Biochemist: What is the starting design, and how does it sit on its target, a polysaccharide deacetylase from Bacillota?

Target: MRIIFCWDDGALQDQKLFALHEKYELPGMFFVPTSNREGREVLTPAMIRQARSPWVAFGGHTHSHVYLTQIPAEQIEPEISANQNYLQEVLGEPIAHFCLPGGKYKREMLPLLYRYFRTVRTADTMCFRNRGPLYRPALHFYPRGVKSLLGNALRNHSFPEARLVWARRREPYFTLLRELLQYEEPRNDAMVMIWGHSWEIEELQLWEELEALFALCSTRYRSCCIPYDAIDAAGGPAAL

Starting minibinder: GVIITERDVDRFMRRMEAIDARLAREIRRRGGTDEEVPNVGASPAGMRAFRREYNEMMRRARRRARRAQ

Structure prediction before any mutation:
Amino acid sequence: MRIIFCWDDGALQDQKLFALHEKYELPGMFFVPTSNREGREVLTPAMIRQARSPWVAFGGHTHSHVYLTQIPAEQIEPEISANQNYLQEVLGEPIAHFCLPGGKYKREMLPLLYRYFRTVRTADTMCFRNRGPLYRPALHFYPRGVKSLLGNALRNHSFPEARLVWARRREPYFTLLRELLQYEEPRNDAMVMIWGHSWEIEELQLWEELEALFALCSTRYRSCCIPYDAIDAAGGPAAL
Amino acid sequence: GVIITERDVDRFMRRMEAIDARLAREIRRRGGTDEEVPNVGASPAGMRAFRREYNEMMRRARRRARRAQ
């Protein structure tokens, strides 16, 4: 099993996540837009530079945090390239990974995205195996109902995980999340991308639940936790 | 390709809930414990029912995909 932490939207509460990733020595990926069209504040260049550490990496999330399916096709390249250039200028390093706002895309967009990024991530749940360069996540750090989890597991042909969700459907969400980790642990092909939003963690008061997960991962699952840049090991920067 | 719809998930859940309720009643009739009843979905019978209902849902979805081609 490989565990990867991803955090989207670049909200100001990402600063709490930076501190937690450092405290527990767990790698985390932060997909940060340049701005948010919906008006949510985004990390400033100073905040991004201050966050630089072995435990904090950054990826693109568009210039204005738009669903690429809701803009004219000719606006897609400016949205992704402006954000990539912005982050590369702020950090002074390549930005190789992209996350789709809302997980929304058309397959026709992928060749364009792959010209700019090594990998592209969606906002799925119950996807425990990935080949790349398109990556589908396993677990959302956000309480999900049984119908949502079961439906996604069934759609993804994740029969064992679907069965576990059903058998444990009366358990609290974060208990079920930990049982899914335990189920995947012995599976060498399992990729458990865990994703969420710091502003949702703040809104729902989930900081204690997150710290409990980080404590578990930093002890029992330490060797499973990898940096995002390692998810495509055959095509990683070390291969250049 | 093969698409699992929201209606497929709703049908699947309704059928599984009815099956689990029947299995729970059978356990109670035999004088089974509260621990057995909460775990009915994880029992051998519950797991067999889950596989059967999954296979039925997939069979319907495959038929829809063939008609759409």

Structural biologist: All structures and outcomes here are computed predictions, plausible but untested by experiment. The binder has 69 residues, so every higher number belongs to the target. Its first and third helices cover a mostly helical patch: F12, M13, M16, F50 and Y54 meet the target's hydrophobic L150, L154, F159 and W166. Around them, E6, D10 and D20 form salt bridges with K147, R155 and R169.

Biochemist: What do F12->Y and A42->V do? F12, in helix 1, rests on L150 and L154, while A42, in helix 2, grazes A167 and R168.

Structural biologist: Predicted affinity falls sharply, and the variant cannot be placed reliably. A hydroxyl may be unwelcome among leucines, or valine may crowd helix 2.

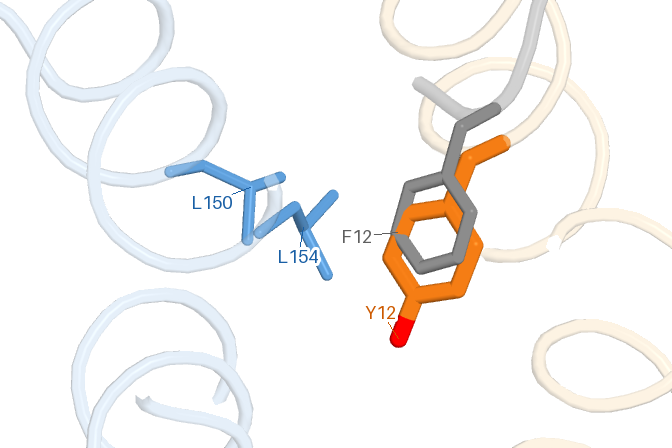
F12->Y beside L150 and L154, with the old side chain gray, the new one orange and target residues blue. Throughout, dashed lines are the polar contacts of just the one model drawn; the text follows the consensus of the predictions, so the two can differ.

Biochemist: And M16->K with M47->V? These methionines lie against W166 and R163, respectively.

Structural biologist: The predicted effect is strongly negative, with no dependable binding arrangement. Lysine may bring charge into a greasy contact, though the shorter valine could also be responsible.

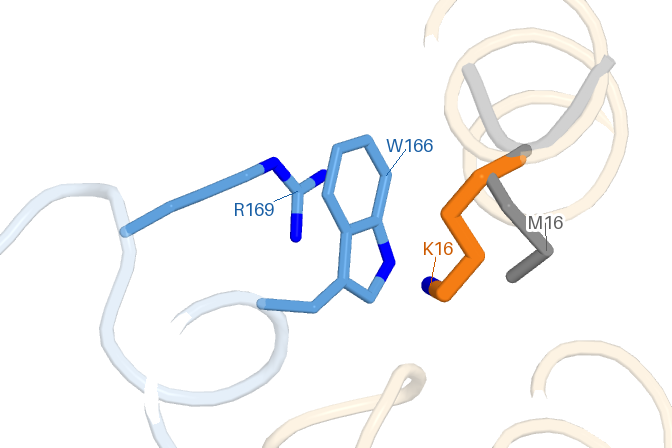
M16->K near W166 and R169, with the variant laid onto the earlier design's pose.

Biochemist: D20, in helix 1, touches W166, hydrogen-bonds to it and pairs with R169. What about D20->E?

Structural biologist: It is predicted to boost binding, and becomes the best design so far. Glutamate makes the same contacts, so perhaps its extra methylene lets it reach them more comfortably.

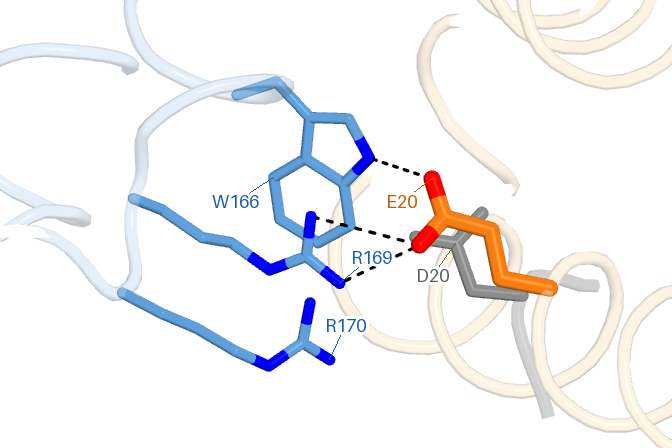
D20->E with W166, R169 and R170.

Biochemist: On that background, what of E17->I and F50->Y? E17 meets W166 and R169, and F50 nestles among F159, A162, R163 and W166.

Structural biologist: This is a far poorer predicted binder, whose position is uncertain. The pocket may not accommodate a hydroxyl, but isoleucine also removes a charge that paired with R169.

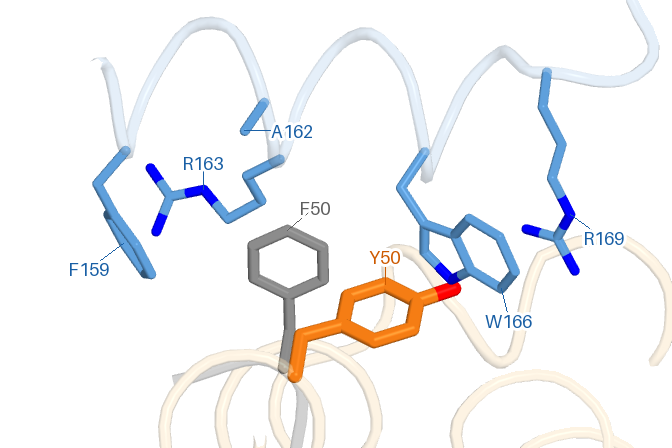
F50->Y among F159, A162, R163 and W166.

Biochemist: How about E6->R and M16->V? E6 bridges to K147 and R155, and M16 leans on W166.

Structural biologist: Predicted affinity falls. V16 still reaches W166, but R6 only brushes R155. Although E20 gains a bridge to R170, it loses its hydrogen bond to W166. Repulsion between R6 and its basic neighbours is a plausible contributor.

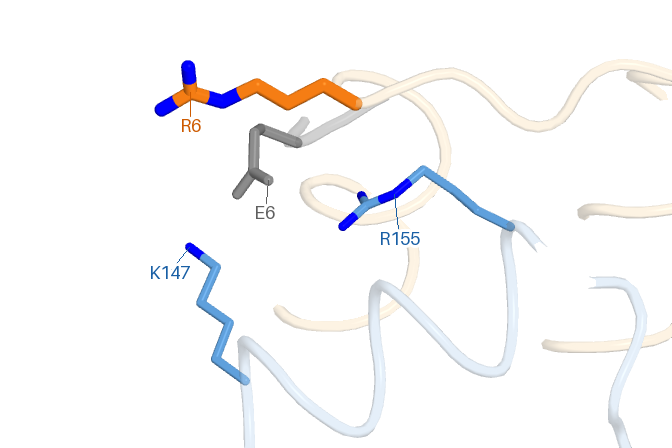
E6->R near K147 and R155.

Biochemist: What about G41->P and M47->E? G41, in helix 2, has no lasting target contact, while M47, in helix 3, lies against R163.

Structural biologist: The predicted effect is positive, and both replacements are kept. P41 rests on A167 and makes a backbone hydrogen bond to R163, which E47 still touches. Proline may steady helix 2, and glutamate may suit the basic surroundings.

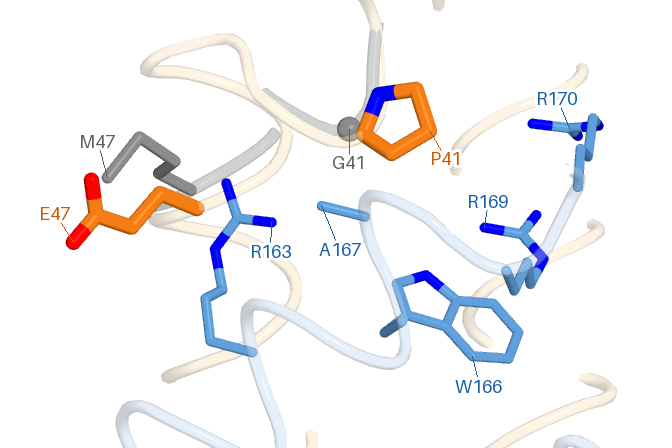
G41->P and M47->E near R163, W166 and A167.

Biochemist: And I4->L with E20->K? The loop residue I4 touches R155 and hydrogen-bonds to it through the backbone, while E20 holds W166 and R169.

Structural biologist: That variant is far inferior by the score. L4 keeps its contacts and adds L154, whereas K20 loses the glutamate's interactions and puts positive charge beside R169. The charge reversal is the likelier cause.

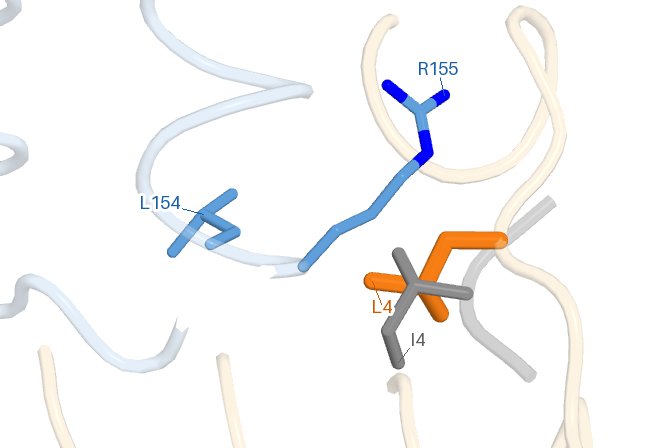
I4->L beside L154 and R155.

Biochemist: Suppose that same loop contact with R155 gets I4->V, alongside M57->L, where helix 3 meets L154?

Structural biologist: Predicted affinity is essentially unchanged, so neither is adopted. V4 keeps the R155 contacts, and both new residues touch L154. Similar aliphatic side chains seem acceptable here.

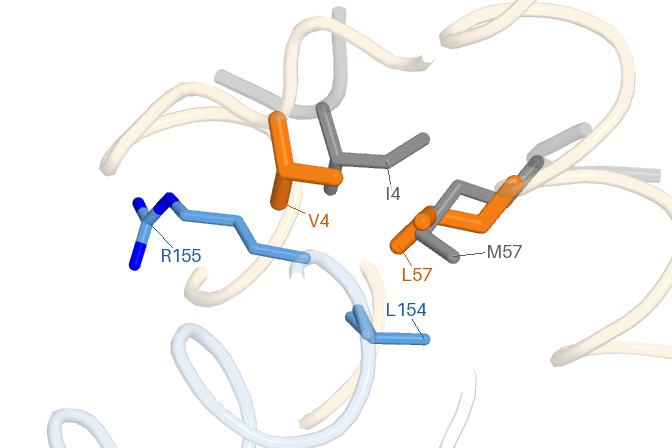
I4->V and M57->L with L154 and R155.

Biochemist: What happens with E6->Q and Y54->D? E6 pairs with the target's basic residues, and Y54, in helix 3, covers L154 and F159.

Structural biologist: They are predicted to diminish binding greatly, and no trustworthy placement emerges. Trading an aromatic ring for a small acid against hydrophobic residues is probably costly.

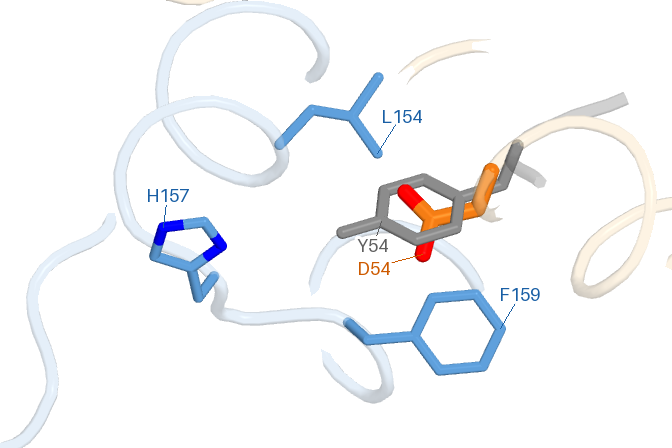
Y54->D near L154, H157 and F159.

Biochemist: What about I3->T in the opening loop and P38->E in helix 2? Neither old residue consistently touches the target.

Structural biologist: Predicted affinity rises, and both join the best design so far. The new residues make no steady contacts either, so the interface does not explain the gain.

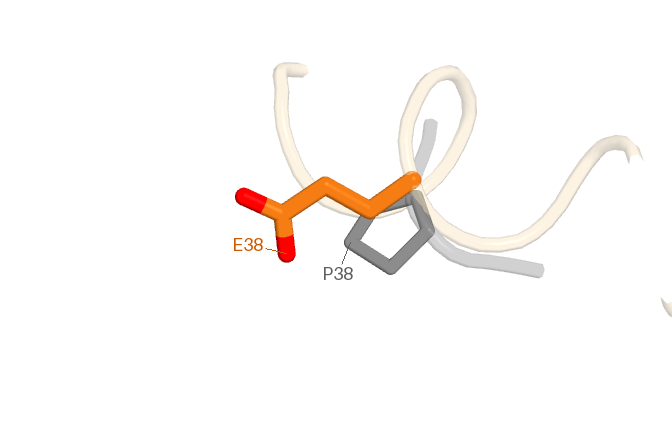
P38->E, with no target residue close enough to draw.

Biochemist: And E6->Q with M13->N? E6 now bridges only to K147, and M13, in helix 1, sits among K147, L150 and W166.

Structural biologist: The result is a much poorer predicted binder. Q6 hydrogen-bonds to R155, but N13 scarcely reaches K147 and L150, and D10 loses its bridge to K147. A short polar residue probably leaves this hollow underfilled.

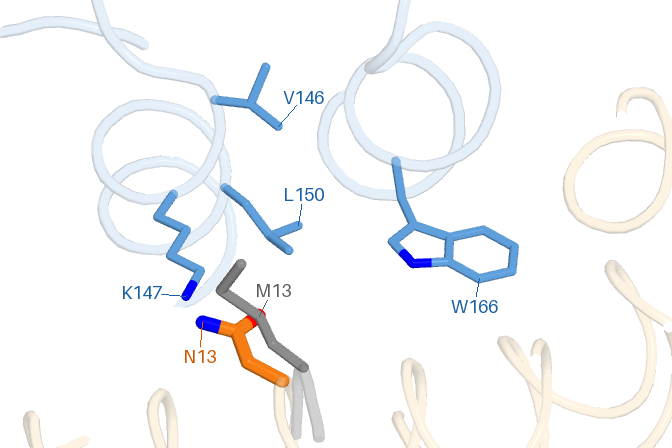
M13->N among V146, K147, L150 and W166.

Biochemist: What if that hollow gets M13->L, together with S43->F, at a loop residue that skims R163?

Structural biologist: Predicted affinity falls steeply. L13 keeps methionine's partners, F43 has no stable contact, and E47 gains a bridge to R163. The contacts offer no clear explanation; leucine's branching or the bulky loop residue might fit badly.

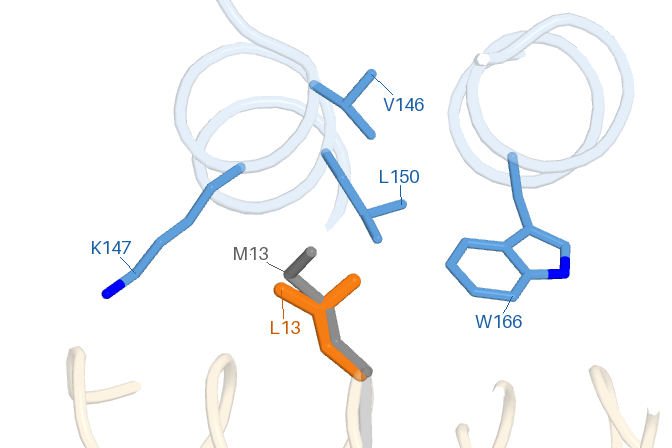
M13->L among V146, K147, L150 and W166.

Biochemist: How do I4->D and F50->L fare? I4 now lies on L154 and R155, and F50 contacts L150, F159, A162, R163 and W166.

Structural biologist: Their predicted effect is strongly negative. D4 lets go of the target, and L50 retains only R163 and W166. Lost hydrophobic packing at either position could account for it.

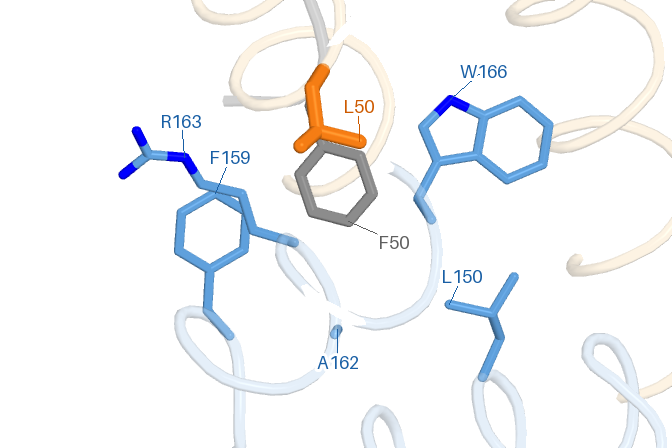
F50->L with L150, F159, A162, R163 and W166.

Biochemist: What about E6->Q with E47->D? E6 pairs with K147, and E47 rests against R163.

Structural biologist: The variant is about level by the score and is not kept. Q6 hydrogen-bonds to R155, D47 bridges to R163, and I4 loses its backbone hydrogen bond. Unless D47 compensates, glutamine is tolerated, which points to Y54->D and M13->N as the trouble in its earlier pairings.

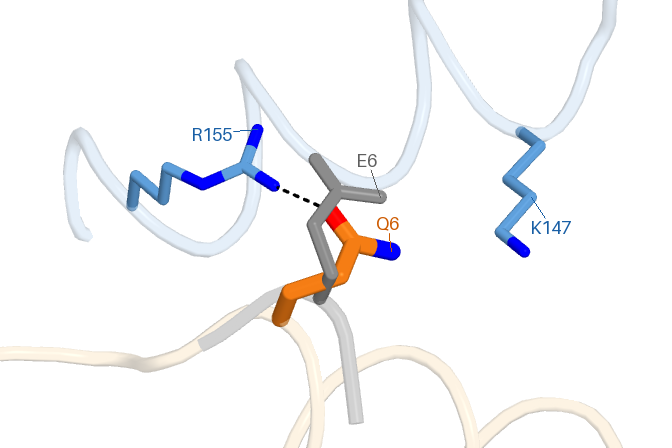
E6->Q near K147 and R155.

Biochemist: V9, in helix 1, sits over G151. What does V9->A do?

Structural biologist: Alone, it is predicted to diminish binding severely. Alanine hardly reaches G151 or L154, and both I4's hydrogen bond and E6's salt bridge disappear. Glycine has no side chain, so valine probably fills the dip it leaves in the target helix.

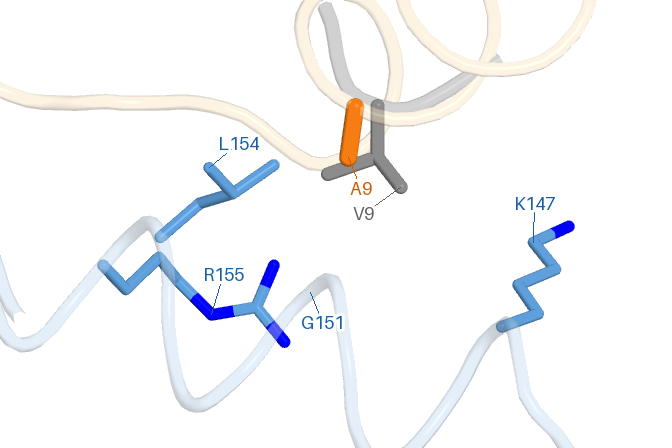
V9->A near K147, G151, L154 and R155.

Biochemist: And E20->Q, at the acid that engages W166 and R169?

Structural biologist: It is a poorer predicted binder. Q20 only brushes those residues, although E17 picks up bridges to R169 and R170. Since glutamine is nearly the same size, the negative charge appears to matter.

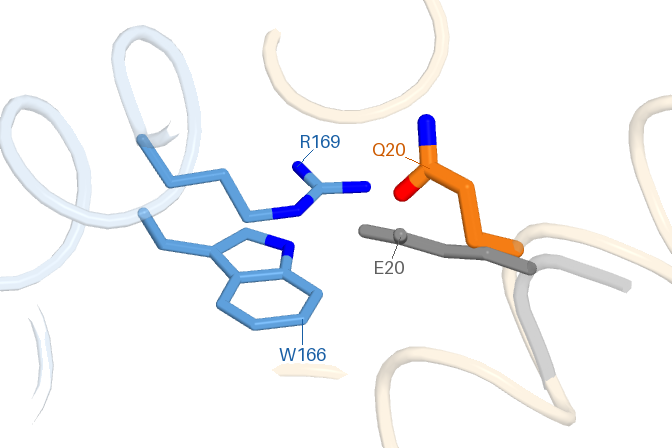
E20->Q beside W166 and R169.

Biochemist: What of F12->G and A42->S? F12 covers L150 and L154, while A42 lightly touches R163 and A167.

Structural biologist: The predicted effect is negative. G12 makes no steady contact, S42 just grazes A167, and P41 loses its hydrogen bond. Glycine probably uncovers the leucines and may loosen helix 1, though serine could contribute.

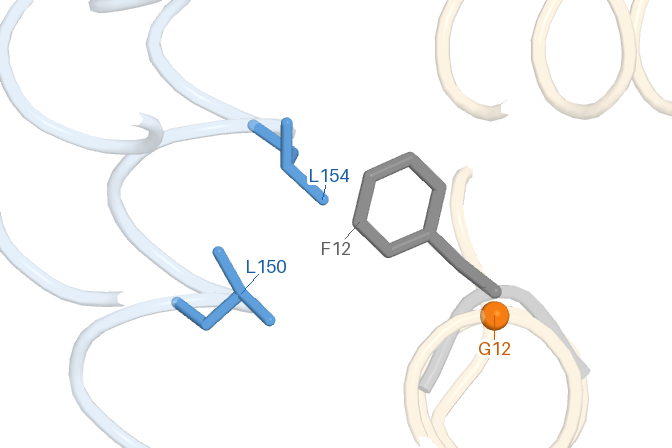
F12->G beside L150 and L154.

Biochemist: How about I4->Q and E6->W, replacing the isoleucine on L154 and R155 and the acid paired with K147?

Structural biologist: This variant is inferior by the score. W6 lies against K147, S148 and G151, but Q4 disengages and V9 leaves G151. The tryptophan's contacts apparently fail to repay what is lost.

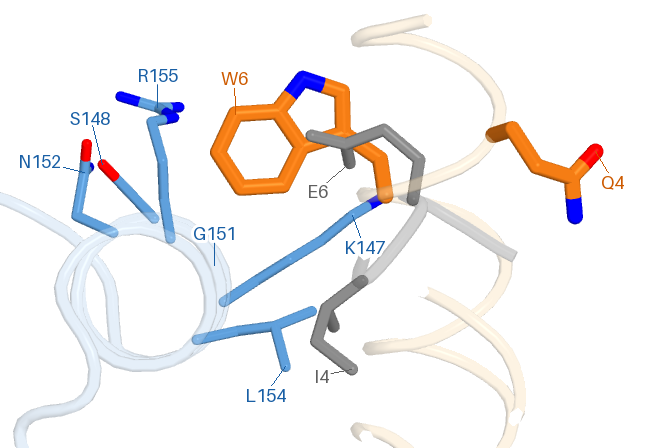
E6->W and I4->Q near K147, S148, G151, L154 and R155.

Biochemist: Which design comes out best overall?

Structural biologist: The one carrying I3->T, D20->E, P38->E, G41->P and M47->E. It is a far better predicted binder than the start, with a confidently modelled interface.

Final design: GVTITERDVDRFMRRMEAIEARLAREIRRRGGTDEEVENVPASPAGERAFRREYNEMMRRARRRARRAQ

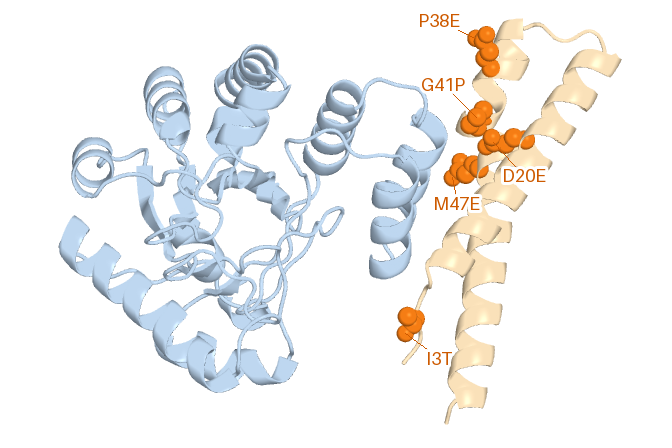
The final complex, with the target pale blue, the binder pale orange and side chains that differ from the start as orange spheres.

Biochemist: So what does this target want from a binder?

Structural biologist: The predictions favor a snug hydrophobic centre with acidic edges. The clearest evidence, from single replacements, supports valine at binder position 9 over G151, and glutamate at 20 beside W166 and R169.

Paired replacements suggest keeping F12, M13, F50 and Y54 on the hydrophobic patch, M16 on W166, and aliphatic residues at 4 and 57. P41 with an acid at 47 is favored near R163, as is T3 with E38, for unclear reasons. Position 6 seems to accept glutamate or glutamine.

The predictions argue against positive charges facing the target's basic rim, against shrinking the central side chains, and against adding polar groups among them.